The starting design was an antibody Fv set against acylphosphatase from Borrelia garinii subsp. bavariensis.

Target sequence: MYKQQYFISGKVQGVGFRFFTEQIANNMKLKGFVKNLNDGRVEIVAFFNTNEQMKKFEKLLKNGNKYSNIENIEKKTLDENYPFQFNNFKIYY

Starting Fv: VH: QVQLKESGPGLVAPSQSLSITCTVSGLSSTKYEINWVRQPPGKGLEWLGMIRDDGSIGYNSTLKSRLSISKDNSKSQIFLKMNSLQTIDDARYYCVRIDFETNSFGYWGQGTLVTVSA VL: QAVVTQESALTTSPGETVTLTCRSSTGAVTGGYKANWVQEKPDHLFTGLIGATTKRAPGVPARFSGSLIGDKAALTITGAQTEDEAIYFCALERLGLWVFGGGTKLTVL

Here is the predicted structure of the unmutated complex.
């Protein structure tokens, strides 16, 4: 199980990026969330069963949607003990 | 109007388990997030965990090993179980429903007092 | 294991503006946190005031507002009233997990 946190910088708020992320994650049957941060970044938490699944998701994120412009993706591994059990992938607020 | 009511055992012997039921009006067909919060006598609030309608669950990281949260939508009930109680667990226990428009802790039960003593 | 810190006590007078703050031990509240504010009155009467850092809960008087100030979350009471004497808790959320501060006792003289 790979538990990852992402911070996405660039033109990523107000351009449908959270909805785009939710669609990708649900199509891949991932669990986690995506939300806007007060500093203009987007935060994503996602759980992966395989390294290949994780790399596919990251590649799709980097492509972005029609209206977004990804300047940077910061990636951080969450603690194995992160005490949240997701049942799906949703937009949080 | 949203209403929540906690029902618990009152008095619990040390090292035994606590079970509290939160009965929530209008739970079965709605989106919800129910948070468990406790307040030890004369002290502040401590978040214990939460459960959402979709079955997602989060726990206070320091208490995770002793906690279990579950639900029964058909009965409009949310359950808190805590193992290995000690006197430090003396508190009034609350279930709290999020107001989704504001994300505030908008709806509180009256709380149920739990005392751990011999 | 964030520790959330609030002023232990503040005193104000009717008509004055008072600001309560909420700080996290793990960094600035900006960018990564959502803040909620809760009022406690006797006997265990809890009222949610603010959600999502800035959103006033239904029925909460307009004198209550939530914001970010510097690296902290803040609750401002503009034109404090005697009934605002209470204990105020903030809660910070990160990664789906909440942590409450110790609470601020507000006295209105």
């Amino acid at each position: 199980m790979y538990k990852q946190q992402y911070f996405i910088s660039g033109k990523v708020q107000g351009v449908g990026f959270r909805f785009f992320t939710e669609q990708i994650a649900n199509n891949m049957k991932l669990k986690g969330f995506v939300k806007n941060l007060n500093d203009g970044r987007v935060e994503i938490v996602a759980f992966f069963n395989t390294n290949e699944q994780m790399k596919k998701f990251e590649k799709l994120l980097k492509n972005g949607n029609k209206y977004s412009n990804i300047e940077n993706i910061e990636k951080k591994t969450l603690d194995e003990n992160y005490p949240f059990q997701f049942n799906n992938f949703k937009i949080y607020y | 109007q949203v209403q929540l009511k906690e029902s618990g055992p009152g008095l619990v012997a040390p090292s035994q388990s606590l079970s509290i039921t939160c009965t929530v009006s209008g739970l079965s067909s709605t989106k919800y997030e129910i948070n468990w919060v406790r307040q030890p006598p004369g002290k502040g609030l401590e978040w214990l965990g939460m459960i959402r309608d979709d079955g997602s669950i989060g726990y206070n990281s320091t208490l995770k090993s002793r906690l279990s949260i579950s639900k029964d939508n058909s009965k409009s009930q949310i359950f808190l179980k805590m193992n290995s109680l000690q006197t430090i667990d003396d508190a009034r226990y609350y279930c709290v429903r999020i107001d989704f428009e504001t994300n505030s802790f908008g709806y509180w039960g009256q709380g149920t007092l739990v005392t751990v003593s011999a | 294991q964030a520790v959330v810190t609030q002023e232990s006590a503040l005193t104000t007078s009717p008509g004055e503006t008072v600001t309560l703050t909420c700080r996290s031990s793990t960094g600035a509240v900006t960018g990564g946190y959502k803040a909620n504010w809760v009022q406690e009155k006797p006997d265990h009467l809890f009222t949610g005031l603010i959600g999502a850092t800035t959103k006033r809960a239904p029925g909460v008087p307009a004198r209550f507002s939530g914001s970010l100030i510097g690296d902290k979350a803040a609750l401002t009471i503009t034109g404090a009233q005697t009934e605002d004497e209470a204990i105020y808790f903030c809660a910070l959320e990160r990664l789906g997990l909440w942590v409450f501060g110790g609470g601020t006792k507000l006295t209105v003289l």

Residues are numbered sequentially along each chain, not by an antibody convention. All structures and outcomes described here were computed, and none was measured.

Heavy-chain CDR-H2 lay along the target loop from P83 to N88, held largely by backbone hydrogen bonds, while heavy-chain M50 and R52 rested on target F84 and Y92. Light-chain CDR-L3 packed around target Y82 and P83, and its E93 formed a salt bridge with target K35. In CDR-L1, light-chain K34 lay against target Y93. This design was the first lead.

## Variant 1: light-chain L95F

L95, in CDR-L3, packed against target Q5, L78 and Y82, with a backbone hydrogen bond to Y82. The phenylalanine variant was predicted to bind worse and could not be placed reliably. A rigid ring may fit this site less well than leucine does.

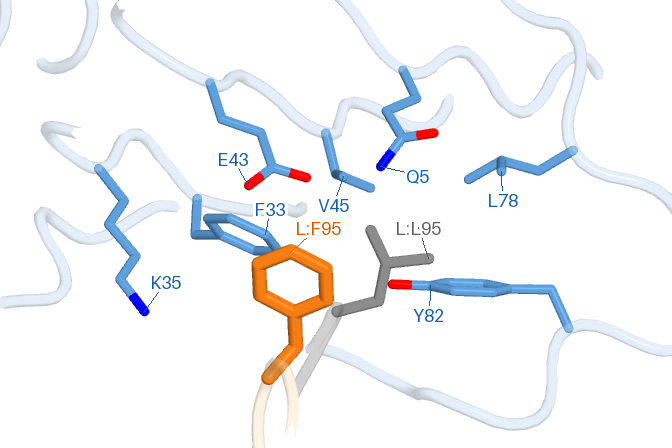
Light-chain L95F near target Q5, L78 and Y82, with the old side chain gray, the new one orange and target residues blue. Throughout, dashed lines are the polar contacts of just the one model drawn; the description keeps to bonds found in a majority of the models.

## Variant 2: heavy-chain S56Q

S56, in CDR-H2, hydrogen-bonded to the backbone of target N87. With glutamine, the modelled interface deteriorated. No dependable pose emerged, but a longer side chain could plausibly overshoot a partner within serine's short reach.

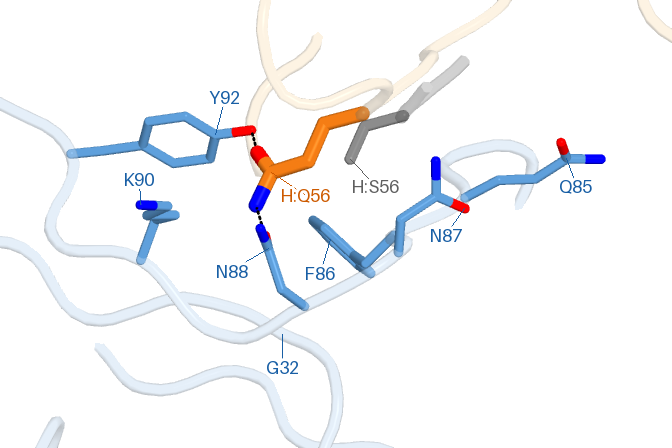
Heavy-chain S56Q beside target F86, N87 and N88.

## Variant 3: light-chain Y33A

Y33, in CDR-L1, only grazed target N38. Replacing it with alanine left predicted binding about the same. Alanine made no consistent target contact, although heavy-chain K64 gained a hydrogen bond to the backbone of target N81. The ring apparently contributed little in this design, and the lead was unchanged.

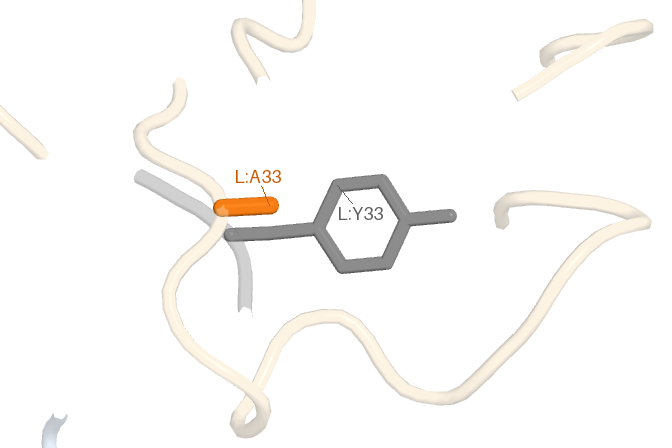
Light-chain Y33A, with no target residue near enough to be drawn.

## Variant 4: light-chain Y33F

Phenylalanine removed only the hydroxyl from the same tyrosine at the edge of target N38. The modelled interface held steady. The new ring brushed N38 as the old one had, suggesting that the hydroxyl was dispensable at this stage. Tyrosine stayed.

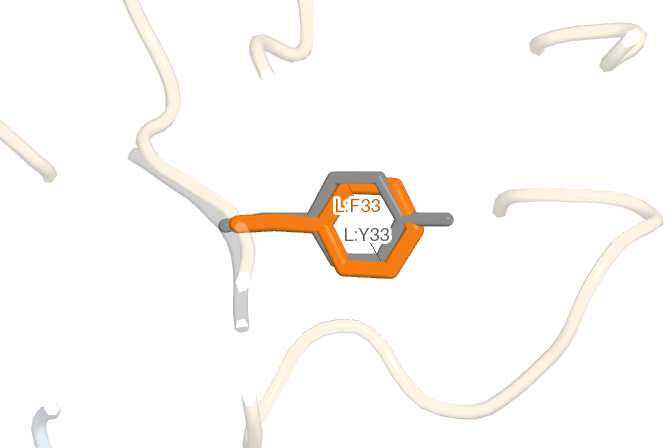
Light-chain Y33F, shown without target residues because none lies close enough.

## Variant 5: heavy-chain S56K

Lysine replaced the serine that bonded to the backbone of target N87. This substitution was predicted to weaken binding, and the Fv's placement became uncertain. Glutamine and lysine differ in charge but are both long, so size is the likelier shared problem.

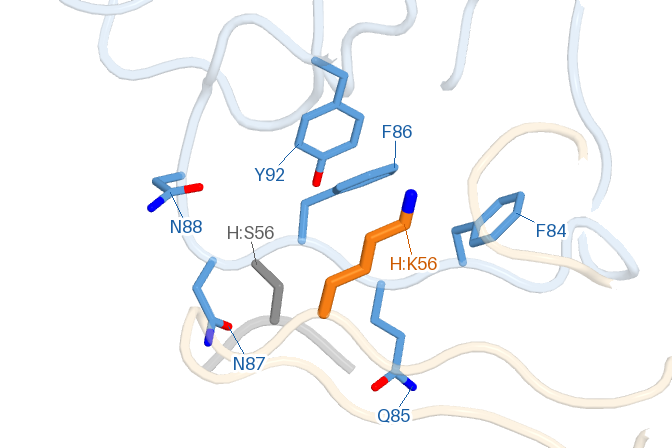
Heavy-chain S56K alongside target F84 to N88 and Y92.

## Variant 6: light-chain L97I

L97, in CDR-L3, rested on target Y82 and P83. Its isomer was predicted to bind about equally well. Isoleucine packed on target P83 and F84 instead, apparently trading one hydrophobic contact for another, and it was not carried forward.

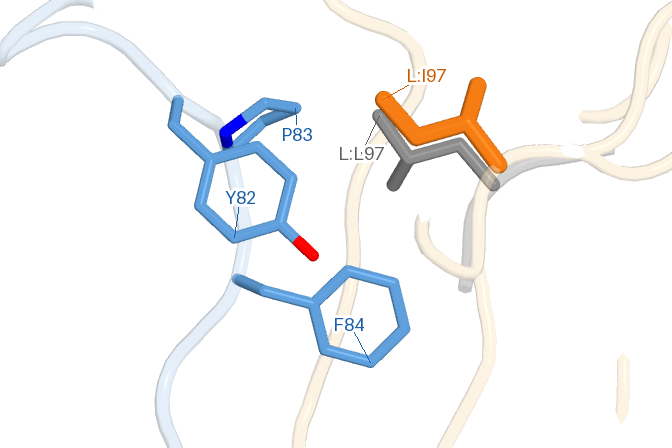
Light-chain L97I with target Y82, P83 and F84.

## Variant 7: heavy-chain D54Q

D54, in CDR-H2, made a backbone hydrogen bond to target N87 and both packed against and hydrogen-bonded to N88. The glutamine variant was predicted to bind worse. It yielded no trustworthy pose, so the loss could reflect the extra length, the missing charge or both.

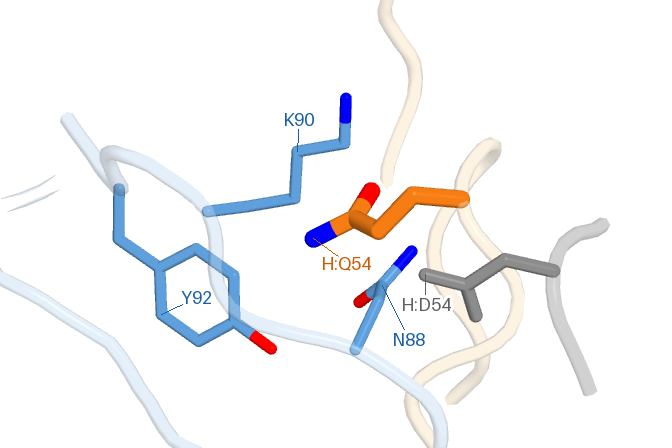
Heavy-chain D54Q near target N88, K90 and Y92.

## Variant 8: light-chain G31F

G31, in CDR-L1, made only glancing contact with target D39. With phenylalanine there, the modelled interface improved, and this variant became the current lead. The ring packed on target F7 and D39, probably covering surface that glycine could not reach.

Other contacts shifted too. Heavy-chain S56 met target F84, and light-chain R94 formed a salt bridge with target E43 while approaching the like-charged K35. Light-chain K34 lost its packing on target Y93, L95 its packing on target Q5, and E93 its salt bridge.

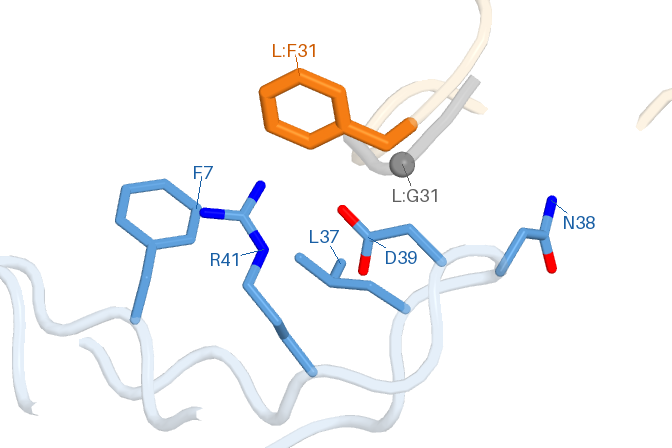
Light-chain G31F among target F7, L37, N38, D39 and R41.

## Variant 9: heavy-chain I57T

I57, in CDR-H2, shared a backbone-to-backbone hydrogen bond with target Q85. Threonine was predicted to weaken binding greatly, leaving no well-defined pose. The contacts do not explain this, since threonine keeps both the backbone groups and the β-branching of isoleucine.

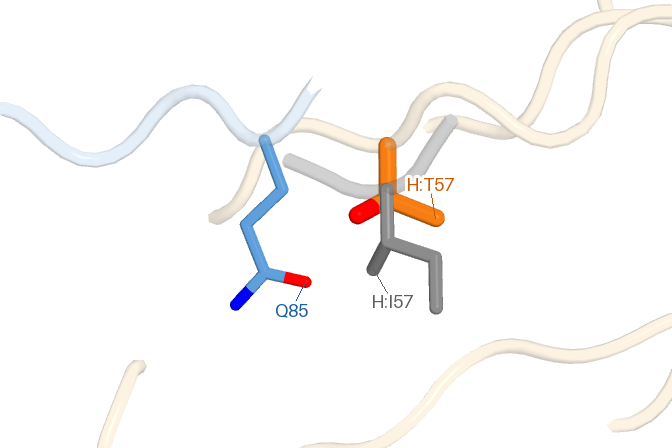
Heavy-chain I57T next to target Q85.

## Variant 10: heavy-chain R52I

R52, in CDR-H2, packed on target Y92 and hydrogen-bonded to it. Isoleucine made little difference to predicted binding, and arginine was retained.

The new side chain still packed on Y92, while heavy-chain D53 gained a salt bridge with target K90 and D54 packed against that lysine. Light-chain E93 recovered its salt bridge, as the recent contacts of light-chain R94 and heavy-chain S56 disappeared. The hydrogen bond to Y92 was either dispensable or offset by these changes.

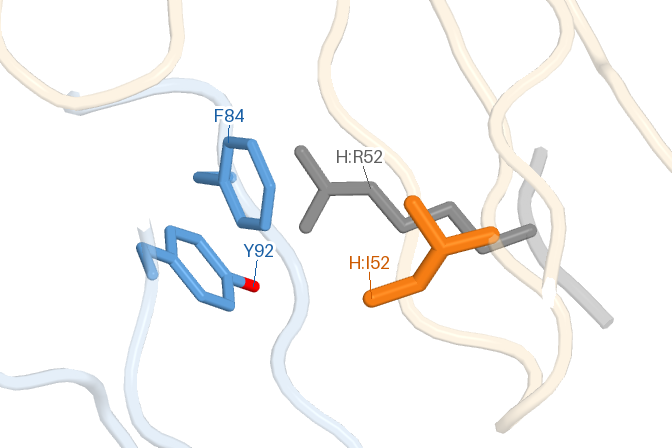
Heavy-chain R52I with target F84 and Y92.

## Variant 11: heavy-chain I57P

Proline was placed where isoleucine paired with the backbone of target Q85. The modelled interface deteriorated sharply, and no reliable arrangement was found. Proline lacks an amide hydrogen and restricts the backbone, either of which could disturb the pairing, though neither accounts for the threonine result.

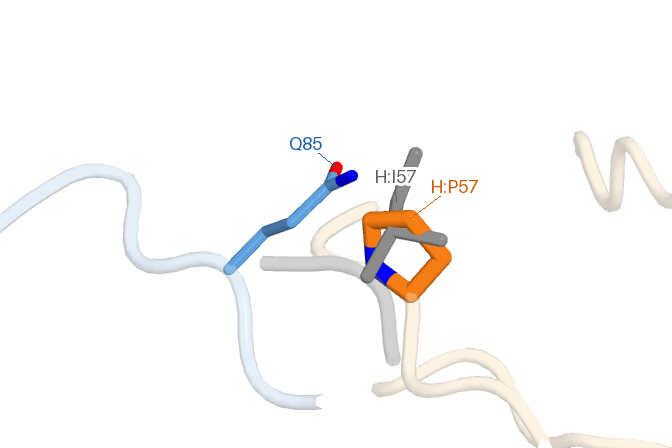
Heavy-chain I57P beside target Q85.

## Variant 12: heavy-chain I57L

Leucine kept the size and hydrophobicity of the isoleucine opposite target Q85 but moved its branch point. The variant was predicted to bind far worse, again without a settled pose. This lead seemed sensitive to changes at position 57 for reasons the contacts do not reveal.

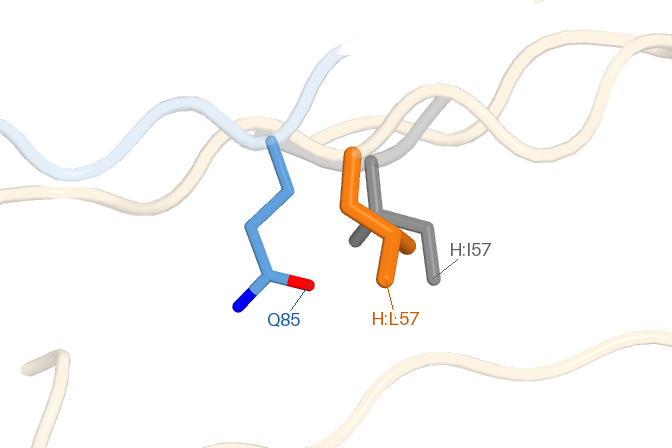
Heavy-chain I57L opposite target Q85.

## Variant 13: light-chain G96L

G96, in CDR-L3, scarcely reached target F84. Leucine was predicted to strengthen binding greatly, and it joined G31F in the current lead. It packed against target F33, F84, F86 and Y92, probably filling an aromatic pocket that glycine had left empty.

Light-chain Y33 also gained a backbone hydrogen bond to target N38, light-chain L68 packed on N38, and the E93 salt bridge to target K35 returned. Light-chain R94 moved away from target K35 and E43, and heavy-chain S56 from target F84.

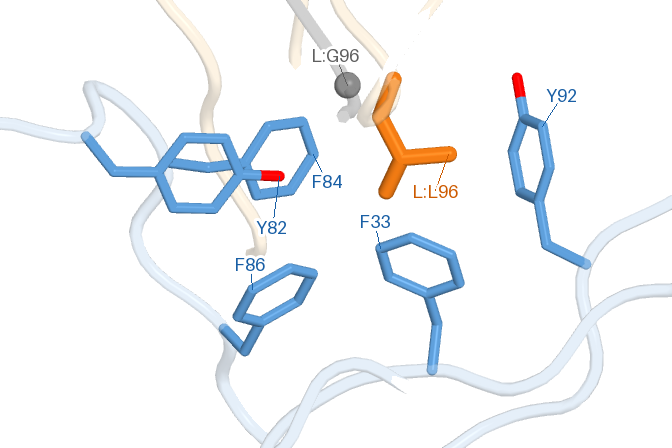
Light-chain G96L among target F33, Y82, F84, F86 and Y92.

## Variant 14: light-chain Y33K

In the current lead, Y33 made a backbone hydrogen bond to target N38. The lysine variant was predicted to bind worse. The bond was lost, and lysine only skimmed N38. Because alanine and phenylalanine had been tolerated in the starting design, either the position mattered more once it engaged the target, or positive charge was unwelcome near target K35 and R41.

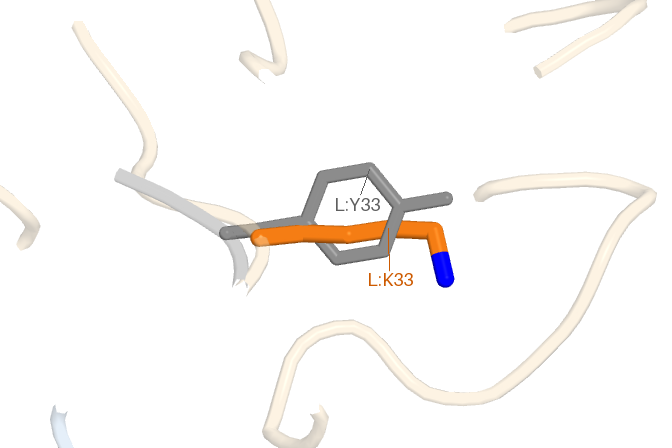
Light-chain Y33K, with no target residue within drawing range.

## Variant 15: light-chain K34Q

K34, in CDR-L1, now had only marginal contact with target K35, N36, N38 and Y93. With glutamine, the modelled interface improved markedly, and the substitution was added to the current lead.

Q34 hydrogen-bonded to the backbone of target Y93. Light-chain F31 gained a backbone hydrogen bond to target R41, light-chain G32 paired with the backbone of target N38, and heavy-chain S56 packed on target F86. Removing a positive charge near target K35 may have let CDR-L1 settle closer, while the neutral amide supplied a bond of its own.

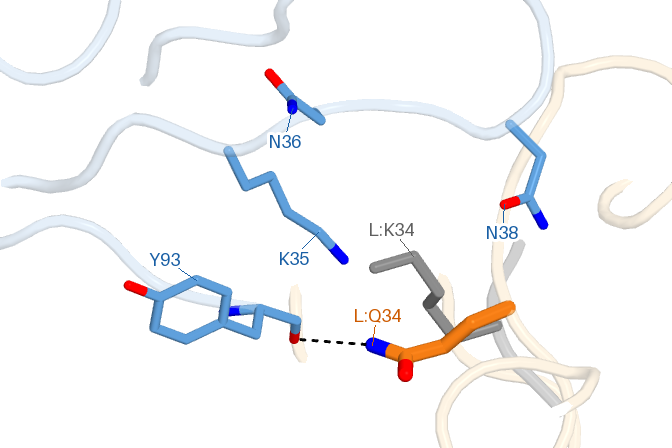
Light-chain K34Q near target K35, N36, N38 and Y93.

## Variant 16: light-chain L96F

Phenylalanine replaced the leucine lodged among target F33, F84, F86 and Y92. It was predicted to weaken binding severely.

The ring touched the same residues, but light-chain F31 and G32 lost their backbone bonds to the target, and heavy-chain S56 shifted from target F86 to F84. Heavy-chain R52 gained a hydrogen bond to target Y92 and D54 a salt bridge with target K90, evidently without compensating. If glycine underfilled the pocket, phenylalanine probably overfilled it and displaced CDR-L1.

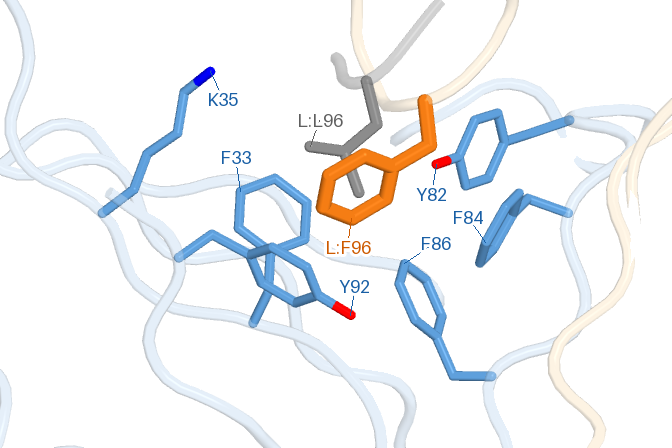
Light-chain L96F with target F33, K35, Y82, F84, F86 and Y92.

## Variant 17: heavy-chain I57K

I57 still paired with the backbone of target Q85 when lysine was substituted. Predicted binding was essentially unchanged, so isoleucine remained. Lysine preserved the backbone bond and also packed on Q85. Its long side chain may suit the site, or the improved light-chain contacts may have made this lead more forgiving. The earlier substitutions here were made in a different lead, so the two explanations cannot be separated.

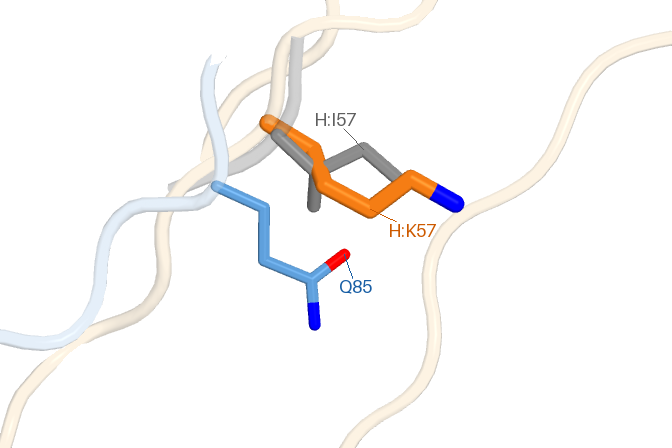
Heavy-chain I57K alongside target Q85.

## Variant 18: heavy-chain Y59I

Y59, in CDR-H2, formed a backbone-to-backbone hydrogen bond with target P83. With isoleucine, the modelled interface neither improved nor deteriorated appreciably. The bond persisted, suggesting that it did not depend on the aromatic ring, and the lead was left as it was.

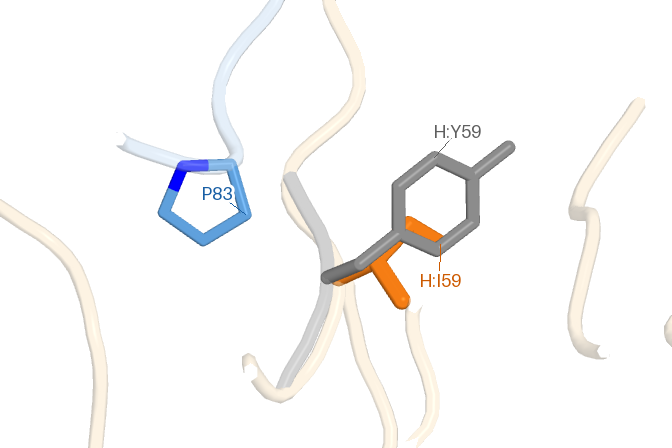
Heavy-chain Y59I next to target P83.

## What the predictions favor

The best design carried light-chain G31F+K34Q+G96L with an unchanged heavy chain. It had a confidently modelled interface and was predicted to bind far better than the starting Fv.

Final Fv: VH: QVQLKESGPGLVAPSQSLSITCTVSGLSSTKYEINWVRQPPGKGLEWLGMIRDDGSIGYNSTLKSRLSISKDNSKSQIFLKMNSLQTIDDARYYCVRIDFETNSFGYWGQGTLVTVSA VL: QAVVTQESALTTSPGETVTLTCRSSTGAVTFGYQANWVQEKPDHLFTGLIGATTKRAPGVPARFSGSLIGDKAALTITGAQTEDEAIYFCALERLLLWVFGGGTKLTVL

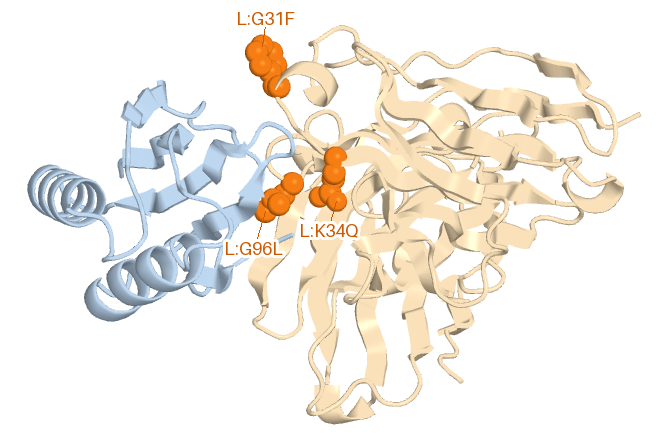
The final complex, with the target pale blue, the binder pale orange and side chains that differ from the start as orange spheres.

The predictions favor a medium-sized aliphatic side chain at light-chain 96, in the pocket formed by target F33, F84, F86 and Y92. Leucine belongs on either side as well, at 95 against target Q5, L78 and Y82, and at 97 against target Y82 to F84, where isoleucine served equally.

In CDR-L1, they favor neutral glutamine at 34, bonded to the backbone of target Y93, and phenylalanine over glycine at 31, although F31's contact in the final model was a backbone bond to target R41. Light-chain Y33 is worth keeping, as it ultimately hydrogen-bonded to target Q5 and E43 and packed on L37 and E43. Nearby, target K35 was paired with the acidic light-chain E93.

Along target P83 to N88, the models favor preserving the backbone bonds of heavy-chain 57 and 59 and the short polar side chains of D54 and S56. Heavy-chain 52 and 59 each tolerated isoleucine, while 57 tolerated lysine in the final lead.

The choices to avoid, by these predictions, are phenylalanine at light-chain 95 or 96, lysine at light-chain 33 or 34, longer side chains at heavy-chain 54 or 56, and threonine, proline or leucine at heavy-chain 57.